Side-chain swaps in an antibody Fv against ribosomal protein bS20

The target was small ribosomal subunit protein bS20 from Planctomycetota: MPNTESAKKRVRQSAERNARNLWRKRRLKSDTGDFAKAIIGGDPVVAAAEMRKAARTLDKIAATGTIHKNTAARKKSRMAAKLATLTKAK

The starting Fv, with heavy chain (HC) and light chain (LC) each numbered sequentially: VH: QVQLVQSGAEVKKPGSSVKVSCKASGGSFSRSSIGWVRQAPGQGLEWMGVIYPSFGRTDYPQRFQGRVTITADESTATAYMELRSLRSDDTAVYYCARYRYNTKKKKFESYWGQGTLVTVSS VL: DIQMTQSPSSLSASVGDRVTITCRASDMVLDFLNWYQHKPGEAPKLLIYSADDLHTGVPSRFSGSGSGTDFTLTINNLQPEDFATYYCQQLFSDSRSFGGGTKVEIK

This is the structural model for those sequences.
Amino acid sequence: MPNTESAKKRVRQSAERNARNLWRKRRLKSDTGDFAKAIIGGDPVVAAAEMRKAARTLDKIAATGTIHKNTAARKKSRMAAKLATLTKAK
Amino acid sequence: QVQLVQSGAEVKKPGSSVKVSCKASGGSFSRSSIGWVRQAPGQGLEWMGVIYPSFGRTDYPQRFQGRVTITADESTATAYMELRSLRSDDTAVYYCARYRYNTKKKKFESYWGQGTLVTVSS
Amino acid sequence: DIQMTQSPSSLSASVGDRVTITCRASDMVLDFLNWYQHKPGEAPKLLIYSADDLHTGVPSRFSGSGSGTDFTLTINNLQPEDFATYYCQQLFSDSRSFGGGTKVEIK
């Protein structure tokens, strides 16, 4: 018979990993939202800081496999492009 | 508290231009953007462009590129939208909107003008 | 330009109902997505910004969700003052396109 204590341990560890991934997804949402607010409100200094925060979170989430690395790369590329359009004269 | 007050209704002939003003009362334009939106009768909302007054940057959708000029005067806290070469399908209510991100409060602020009816008829 | 496909174009509902309105972007707009309420004779009113953030003074029965390309506005416990036309707007590209609108009418 399998050891029920080992099974209970695995359930707790899976729940903890899921909670960390959810927390990271919520943090990413907050970071990208703050980026959007700064861009729309015309604050490129804040937007650059929020973009760096969101990029770090995207890399962490991609490393865990929660999202594909190509999705993370595409989101980073689109944020960088948007910031560039705000900071470019004309 | 902050209000945007737009200039009054206008009646224009085809081929002319119109310049609508949008004055912020009780506030300044610092760290904000001013956008323009219109709605023709029976139609949805349509984006016309934006100015970032502190940077002097403007962006326009392709369909208005060349016909719209948005400007701002920070000293009077007033933005302007000029639409040239008017056609009858430019008849619409024109709105200005101010967006600002208050980083200290972590709150996004949006203020709208009352709208300006521009009627284009022969 | 990024196109916003908003559905439905109209719906009929009763006070107390839950209604759901969707917008789909033709390309990724991240969280650059606002929802507006618009009534005849009034300026548009911002309800939701950054896809899911409730604007100041907007009742909590309004909520937004989604990210990237697919977005939803939900109105719980529909009230008489909620009968209006609702628009999504992407603010990522220079077109800053609105959806076609959803007219919420009394059943």
């Amino acid at each position: 018979m399998p050891n029920t204590e080992s099974a209970k341990k695995r359930v707790r560890q899976s729940a903890e990993r899921n909670a960390r991934n959810l927390w990271r997804k919520r943090r990413l949402k907050s970071d990208t939202g703050d980026f959007a607010k700064a861009i729309i409100g015309g604050d490129p200094v804040v937007a650059a800081a929020e973009m760096r925060k969101a990029a770090r979170t995207l890399d962490k989430i991609a490393a865990t496999g929660t999202i594909h690395k190509n999705t993370a790369a595409r989101k980073k590329s689109r944020m960088a492009a948007k910031l560039a359009t705000l900071t470019k004269a004309k | 508290q902050v209000q945007l007050v737009q200039s009054g209704a206008e009646v224009k002939k085809p081929g002319s231009s119109v310049k609508v003003s949008c004055k912020a009362s009780g506030g300044s334009f610092s760290r904000s953007s001013i956008g323009w939106v219109r709605q023709a009768p029976g139609q949805g909302l349509e984006w016309m462009g934006v100015i970032y007054p502190s940077f002097g940057r403007t962006d326009y959708p392709q369909r208005f590129q060349g016909r719209v000029t948005i400007t701002a005067d920070e000293s009077t806290a007033t933005a302007y939208m000029e639409l040239r070469s008017l056609r009858s399908d430019d008849t619409a209510v024109y709105y200005c909107a101010r967006y600002r991100y208050n980083t200290k409060k972590k709150k996004f602020e949006s203020y709208w003008g009352q709208g300006t009816l521009v009627t284009v008829s022969s | 330009d990024i196109q916003m496909t908003q559905s439905p174009s109209s719906l009929s509902a009763s006070v107390g109902d839950r209604v759901t309105i969707t917008c789909r972007a033709s390309d990724m707009v991240l969280d650059f997505l606002n929802w507006y309420q618009h009534k005849p004779g009034e300026a548009p009113k911002l309800l939701i910004y950054s896809a899911d953030d409730l604007h100041t003074g907007v009742p909590s029965r309004f909520s937004g969700s989604g990210s990237g390309t697919d977005f939803t506005l939900t109105i719980n416990n529909l009230q008489p003052e909620d009968f209006a036309t609702y628009y999504c707007q992407q603010l990522f590209s220079d077109s800053r396109s609105f959806g076609g609108g959803t007219k919420v009418e009394i059943k």

Every structure and effect on binding below was computed, and none was measured.

The first design combined LC Asp53 to Gly with LC Ser93 to Lys: no predicted change in binding. The glycine gave up a salt bridge to target Lys37, and the lysine put a positive charge near target Arg78. Both looked unfavorable, so the contacts did not explain the tolerance. The starting Fv remained the parent sequence.

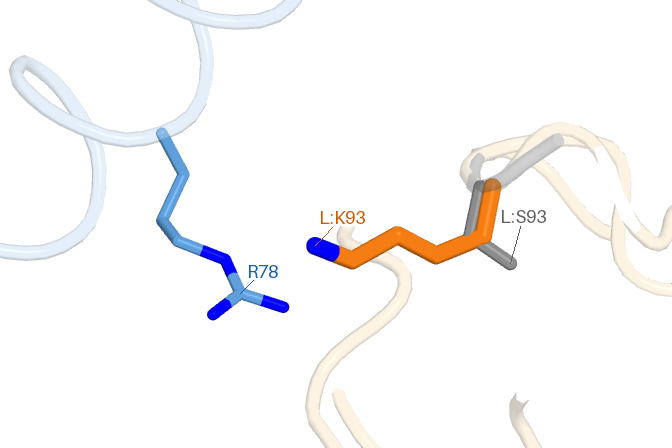
LC Ser93 to Lys beside target Arg78, with the old side chain gray, the new one orange and target residues blue. Throughout, dashed lines are the polar contacts of just the one model drawn; some don't hold up in repeat predictions, and the text doesn't count them.

Relative to the parent sequence, HC Arg57 to Glu with HC Thr103 to Tyr made the predicted interaction weaker. In CDR-H2, the arginine had hydrogen-bonded to the target backbone at Thr85 and Lys88, whereas glutamate, which cannot donate such bonds, only rested against Lys88. The tyrosine kept threonine's contact with target Val46. The lost bonds were a plausible cause, and both swaps were dropped.

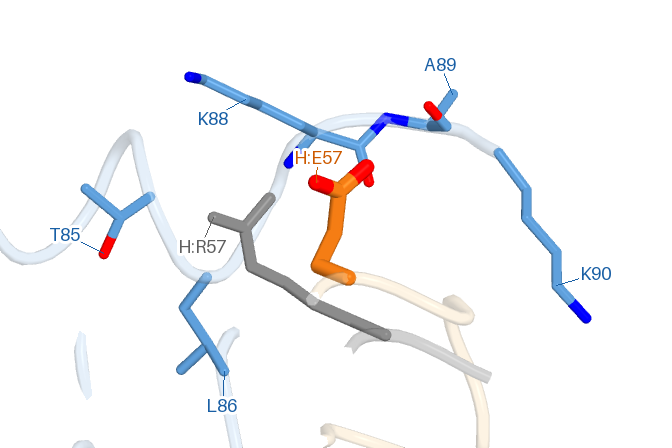
HC Arg57 to Glu near target Thr85, Leu86, Lys88 and Lys90.

Under HC Arg100 to Gly and HC Asn102 to Ser, predicted affinity went down. HC position 100 only grazed target Gly41 before and after, and HC position 102 made no lasting contact. The interface offered little explanation, though glycine may have loosened CDR-H3. Neither swap was kept.

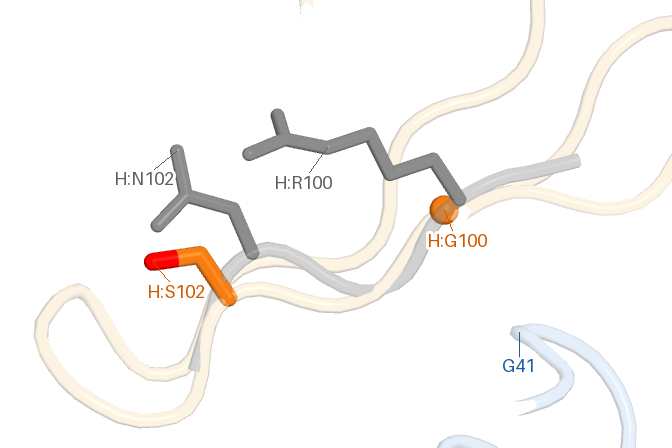
HC Arg100 to Gly and HC Asn102 to Ser, with target Gly41.

HC Arg57 to Asn with LC Phe32 to Val, computed against the parent sequence, came out about flat for binding. Unlike glutamate, asparagine preserved the hydrogen bonds to target Thr85 and Lys88, suggesting that a donor mattered more than a charge. In CDR-L1, valine held target Ala36 and Ile40 but lost the ring's reach to Phe35, Ile39 and Lys82. The parent sequence stood.

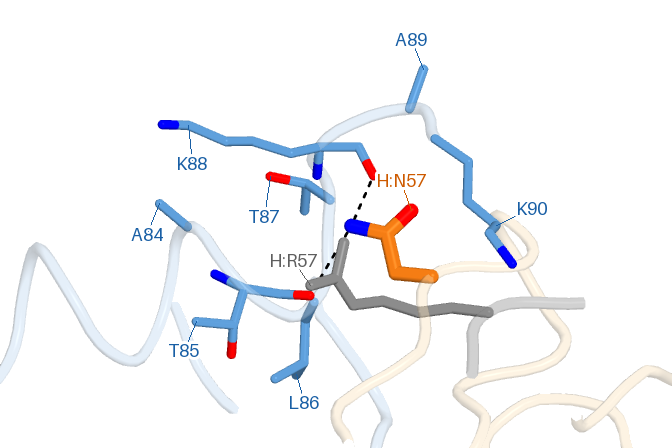
HC Arg57 to Asn beside the target stretch from Ala84 to Lys90.

With HC Ser32 to Gln and LC Ser50 to Leu, the modelled association seemed to hold. The glutamine lost a backbone hydrogen bond to target Gly41. In CDR-L2, leucine traded a hydrogen bond to target Gly33 for packing against Gly33, Ala36 and Lys37, which may have compensated. The pair was not adopted.

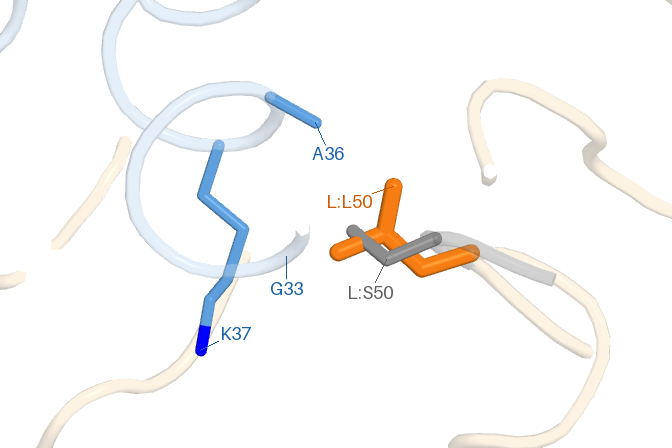
LC Ser50 to Leu with target Gly33, Ala36 and Lys37.

The HC Phe108 to Leu and LC Ser50 to Gly swaps spared predicted affinity. In CDR-H3, leucine stayed on target Ile40 but lost phenylalanine's contact with Lys37, while the glycine let go of target Gly33. A smaller hydrophobic side chain apparently sufficed against Ile40, but the parent sequence was retained.

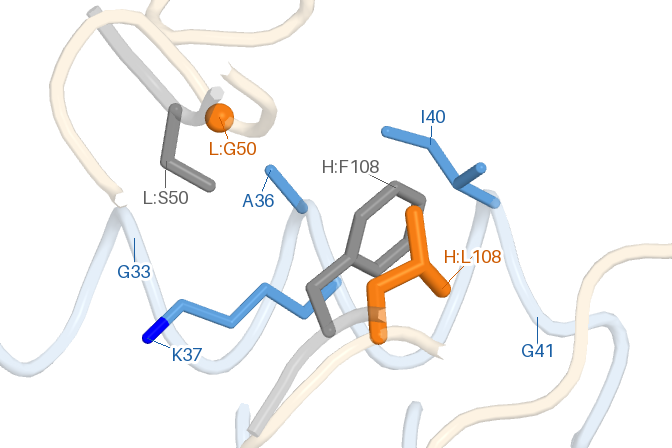
HC Phe108 to Leu and LC Ser50 to Gly near target Gly33, Lys37 and Ile40.

Next came HC Arg31 to Ser with HC Phe55 to Tyr: essentially the same predicted binding. Serine, like arginine, only brushed target Gly41 and Asp43. Tyrosine lay against target Pro44 as phenylalanine had, consistent with either ring suiting a proline surface. Neither swap went forward.

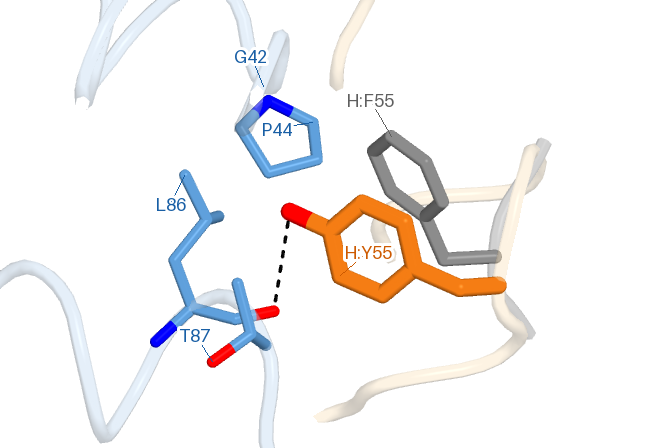
HC Phe55 to Tyr with target Gly42, Pro44, Leu86 and Thr87.

Compared with the parent sequence, HC Tyr99 to Ile with HC Thr103 to Leu made the predicted interaction much weaker. These CDR-H3 positions had packed against target Ile40 and Val46, respectively, but the new design could not be placed reliably. Both replacements were hydrophobic, so shape may have been the problem. The pair was discarded.

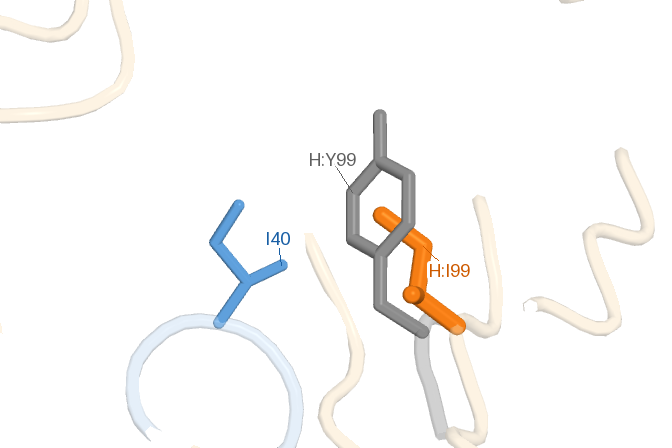
HC Tyr99 to Ile with target Ile40.

Under HC Arg100 to Leu and LC Asp31 to Leu, computed affinity held steady. The HC leucine still only skimmed target Gly41. The LC aspartate had formed a salt bridge with target Lys29 and a hydrogen bond with Thr32, and its replacement packed against both and Gly33. Packing seemed able to stand in for polar contacts, and the parent sequence stayed.

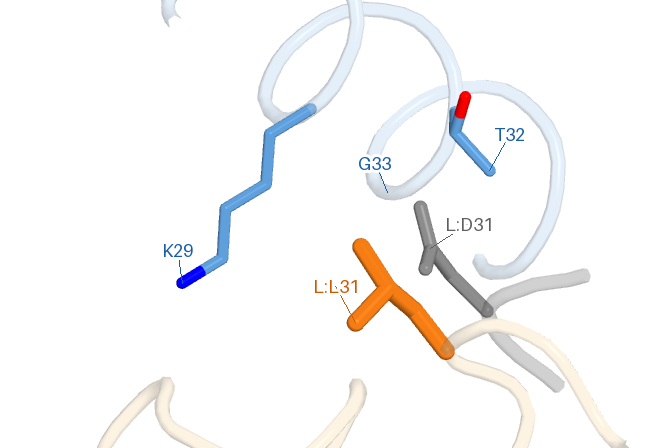
LC Asp31 to Leu with target Lys29, Thr32 and Gly33.

For HC Arg31 to Gln with HC Phe108 to Trp, the computed outcome was strongly negative for binding. No dependable pose emerged. The arginine had been peripheral and had already tolerated serine, so suspicion fell on tryptophan crowding the space by target Lys37 and Ile40. Both swaps were dropped.

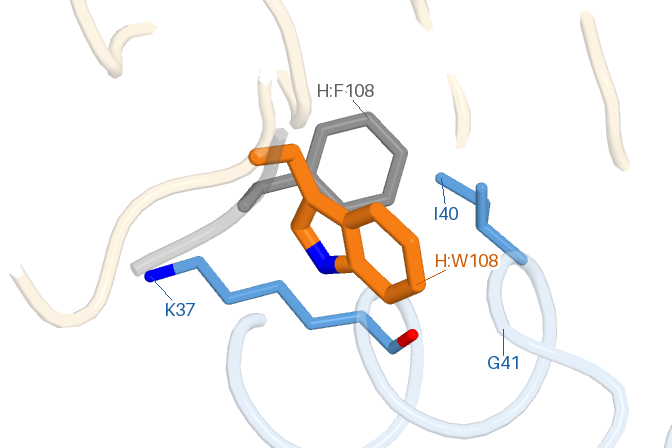
HC Phe108 to Trp with target Lys37, Ile40 and Gly41.

With HC Phe108 to Arg and LC Phe92 to Thr, the modelled association seemed to deteriorate sharply, leaving no trustworthy pose. The HC ring had covered target Lys37 and Ile40, and the LC ring, in CDR-L3, had lain along target Arg78 and Lys82. Adding charge beside Ile40 or removing cover from those long side chains could each have been costly. Neither was kept.

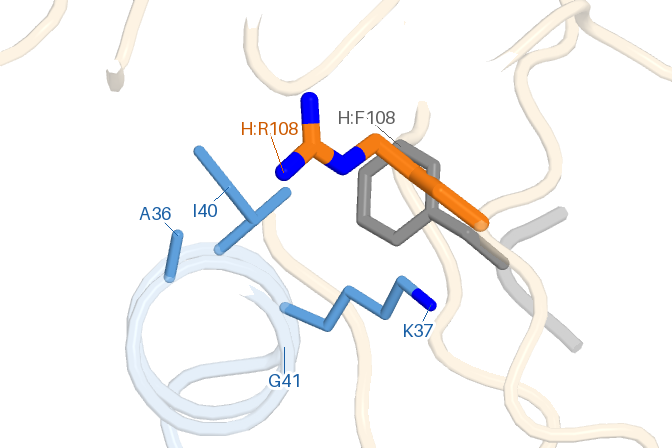
HC Phe108 to Arg with target Ala36, Lys37, Ile40 and Gly41.

The HC Tyr101 to Arg and LC Phe32 to Arg swaps severely compromised predicted affinity, and the binder's placement became uncertain. The tyrosine had hydrogen-bonded to target Asp34 and packed against Lys37 and Ala38. Since LC position 32 had accepted valine, losing its ring seemed a less likely cause than bringing positive charges to a hydrophobic patch flanked by lysines. The design was set aside.

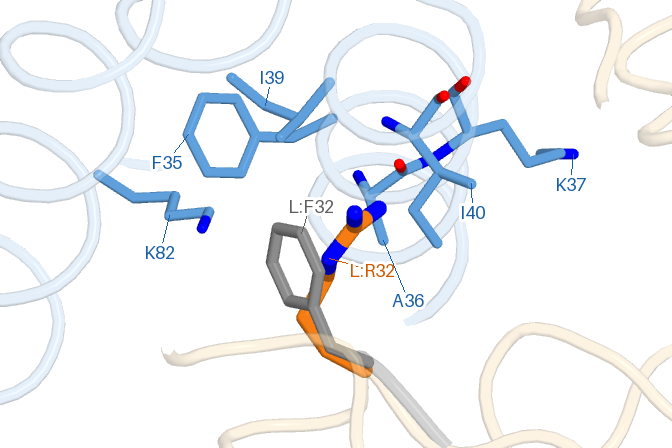
LC Phe32 to Arg, overlaid on the earlier design's pose, with target Phe35, Ala36, Lys37, Ile39, Ile40 and Lys82.

Another design paired HC Ser32 to Thr with HC Ser33 to Leu: a worse predicted binder. These CDR-H1 serines had hydrogen-bonded to the target backbone at Gly41 and Ile40, respectively, and both bonds disappeared. The Gly41 bond had been lost earlier without evident cost, which pointed tentatively to the leucine and its lack of a hydroxyl. Both serines were retained.

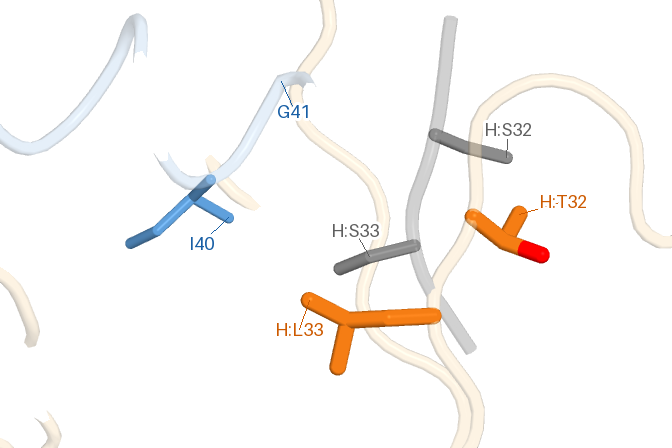
HC Ser32 to Thr and HC Ser33 to Leu with target Ile40 and Gly41.

Against the parent sequence, HC Thr103 to Ser with HC Phe108 to Leu made the predicted interaction stronger. Serine kept the contact with target Val46, and leucine kept Ile40. Nearby, HC Lys106 gained packing against target Asp34 and a backbone hydrogen bond with Lys37, while HC Arg31 gained a salt bridge to Asp43. Smaller side chains may have let CDR-H3 settle better. The leucine had been neutral alongside a different swap, so neither earned sole credit. This design became the parent sequence.

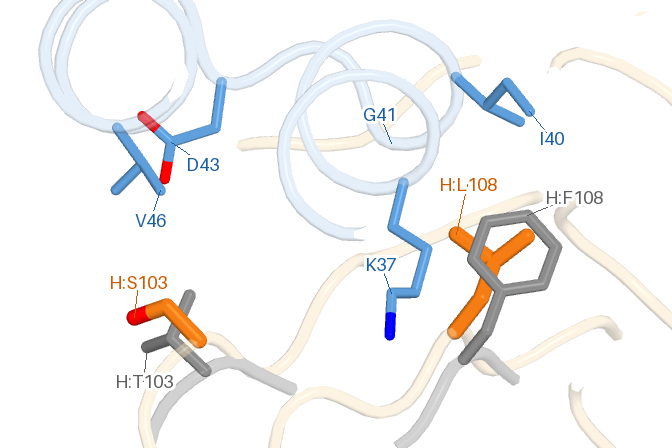
HC Thr103 to Ser and HC Phe108 to Leu with target Lys37, Ile40, Gly41, Asp43 and Val46.

Under HC Ser54 to Ile and LC Asp31 to Leu, predicted affinity stayed level with the new parent sequence. Isoleucine reached target Pro44, where serine had made no steady contact. The leucine again exchanged polar bonds for packing on target Lys29, Thr32 and Gly33. With no net gain, neither was adopted.

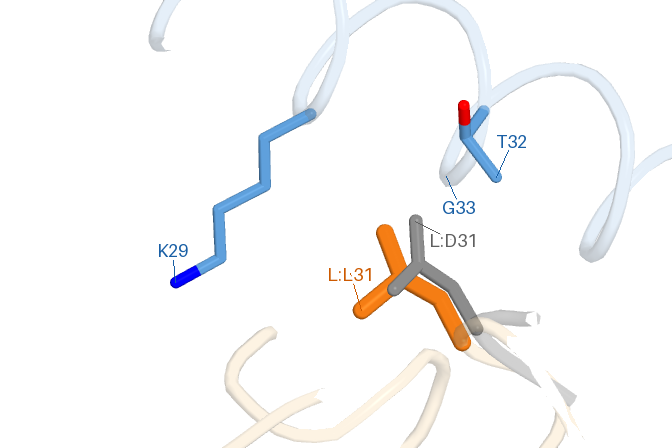
LC Asp31 to Leu against target Lys29, Thr32 and Gly33.

HC Arg57 to Leu with LC Ser50 to Glu, computed against the parent sequence, was strongly negative for binding. Leucine touched target Leu86 but lost the hydrogen bond to Thr85, echoing the earlier loss of a donor there. Glutamate gained a salt bridge to target Lys37 but sat close to Asp34, a likely repulsion. Either could have contributed, and both were dropped.

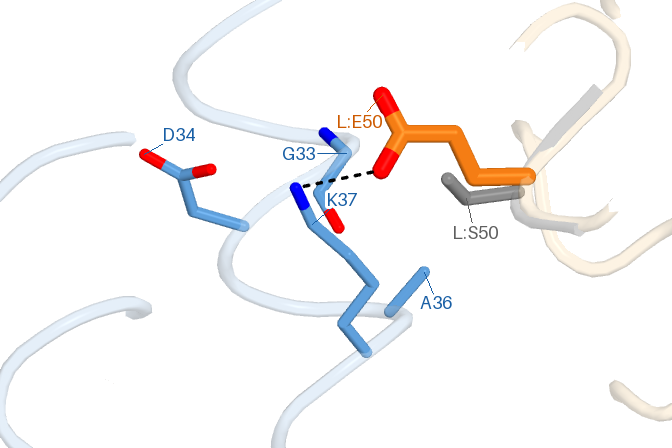
LC Ser50 to Glu with target Gly33, Asp34, Ala36 and Lys37.

With HC Arg100 to Met and LC Arg96 to His, the modelled association seemed to improve. Methionine, like arginine, hardly met target Gly41. In CDR-L3, the arginine had sat near the like-charged target Lys82, whereas histidine made no steady contact. HC Ser54 and HC Phe55 also gained packing along target Gly42 to Pro44. Relief of repulsion was a plausible reason, though the swaps were not tested separately. Both were kept.

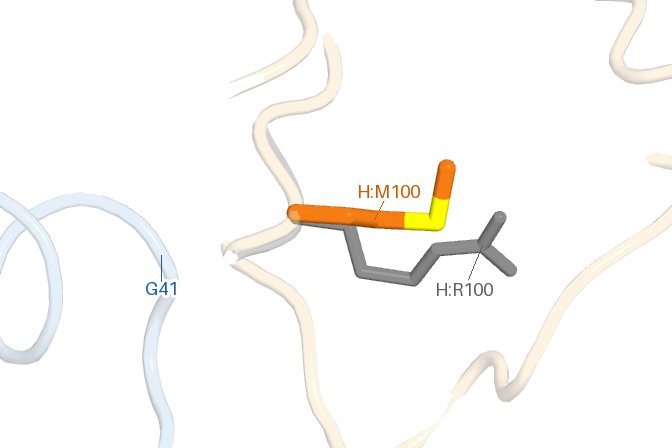
HC Arg100 to Met with target Gly41.

That design was the best overall, carrying HC Arg100 to Met, HC Thr103 to Ser, HC Phe108 to Leu and LC Arg96 to His. Its predicted binding was far better than the starting Fv's, with moderate confidence in the interface.

Final sequence: VH: QVQLVQSGAEVKKPGSSVKVSCKASGGSFSRSSIGWVRQAPGQGLEWMGVIYPSFGRTDYPQRFQGRVTITADESTATAYMELRSLRSDDTAVYYCARYMYNSKKKKLESYWGQGTLVTVSS VL: DIQMTQSPSSLSASVGDRVTITCRASDMVLDFLNWYQHKPGEAPKLLIYSADDLHTGVPSRFSGSGSGTDFTLTINNLQPEDFATYYCQQLFSDSHSFGGGTKVEIK

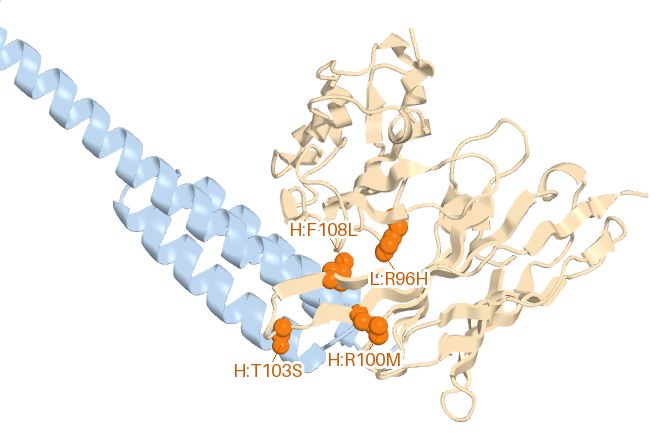
The final complex, with the target pale blue, the binder pale orange and side chains that differ from the start as orange spheres.

Overall, the predictions favored hydrophobic cover around target Ile40, supplied by HC Tyr99, HC Leu108, LC Phe32 and LC Leu91. They also favored retaining HC Tyr101 by target Lys37, LC Phe92 along target Arg78 and Lys82, and an aromatic ring at HC position 55 against target Pro44. The target backbone at Ile40 and Thr85 appeared to want hydrogen-bond donors from HC positions 33 and 57, and a small side chain at HC position 103 suited target Val46. The salt bridges from LC Asp31 and LC Asp53 seemed dispensable. With the caveat that every swap was made in a pair, the predictions argued against extra bulk at HC positions 103 and 108, glycine at HC position 100, an acid beside target Asp34, and positive charge near target Ile40 or Lys82.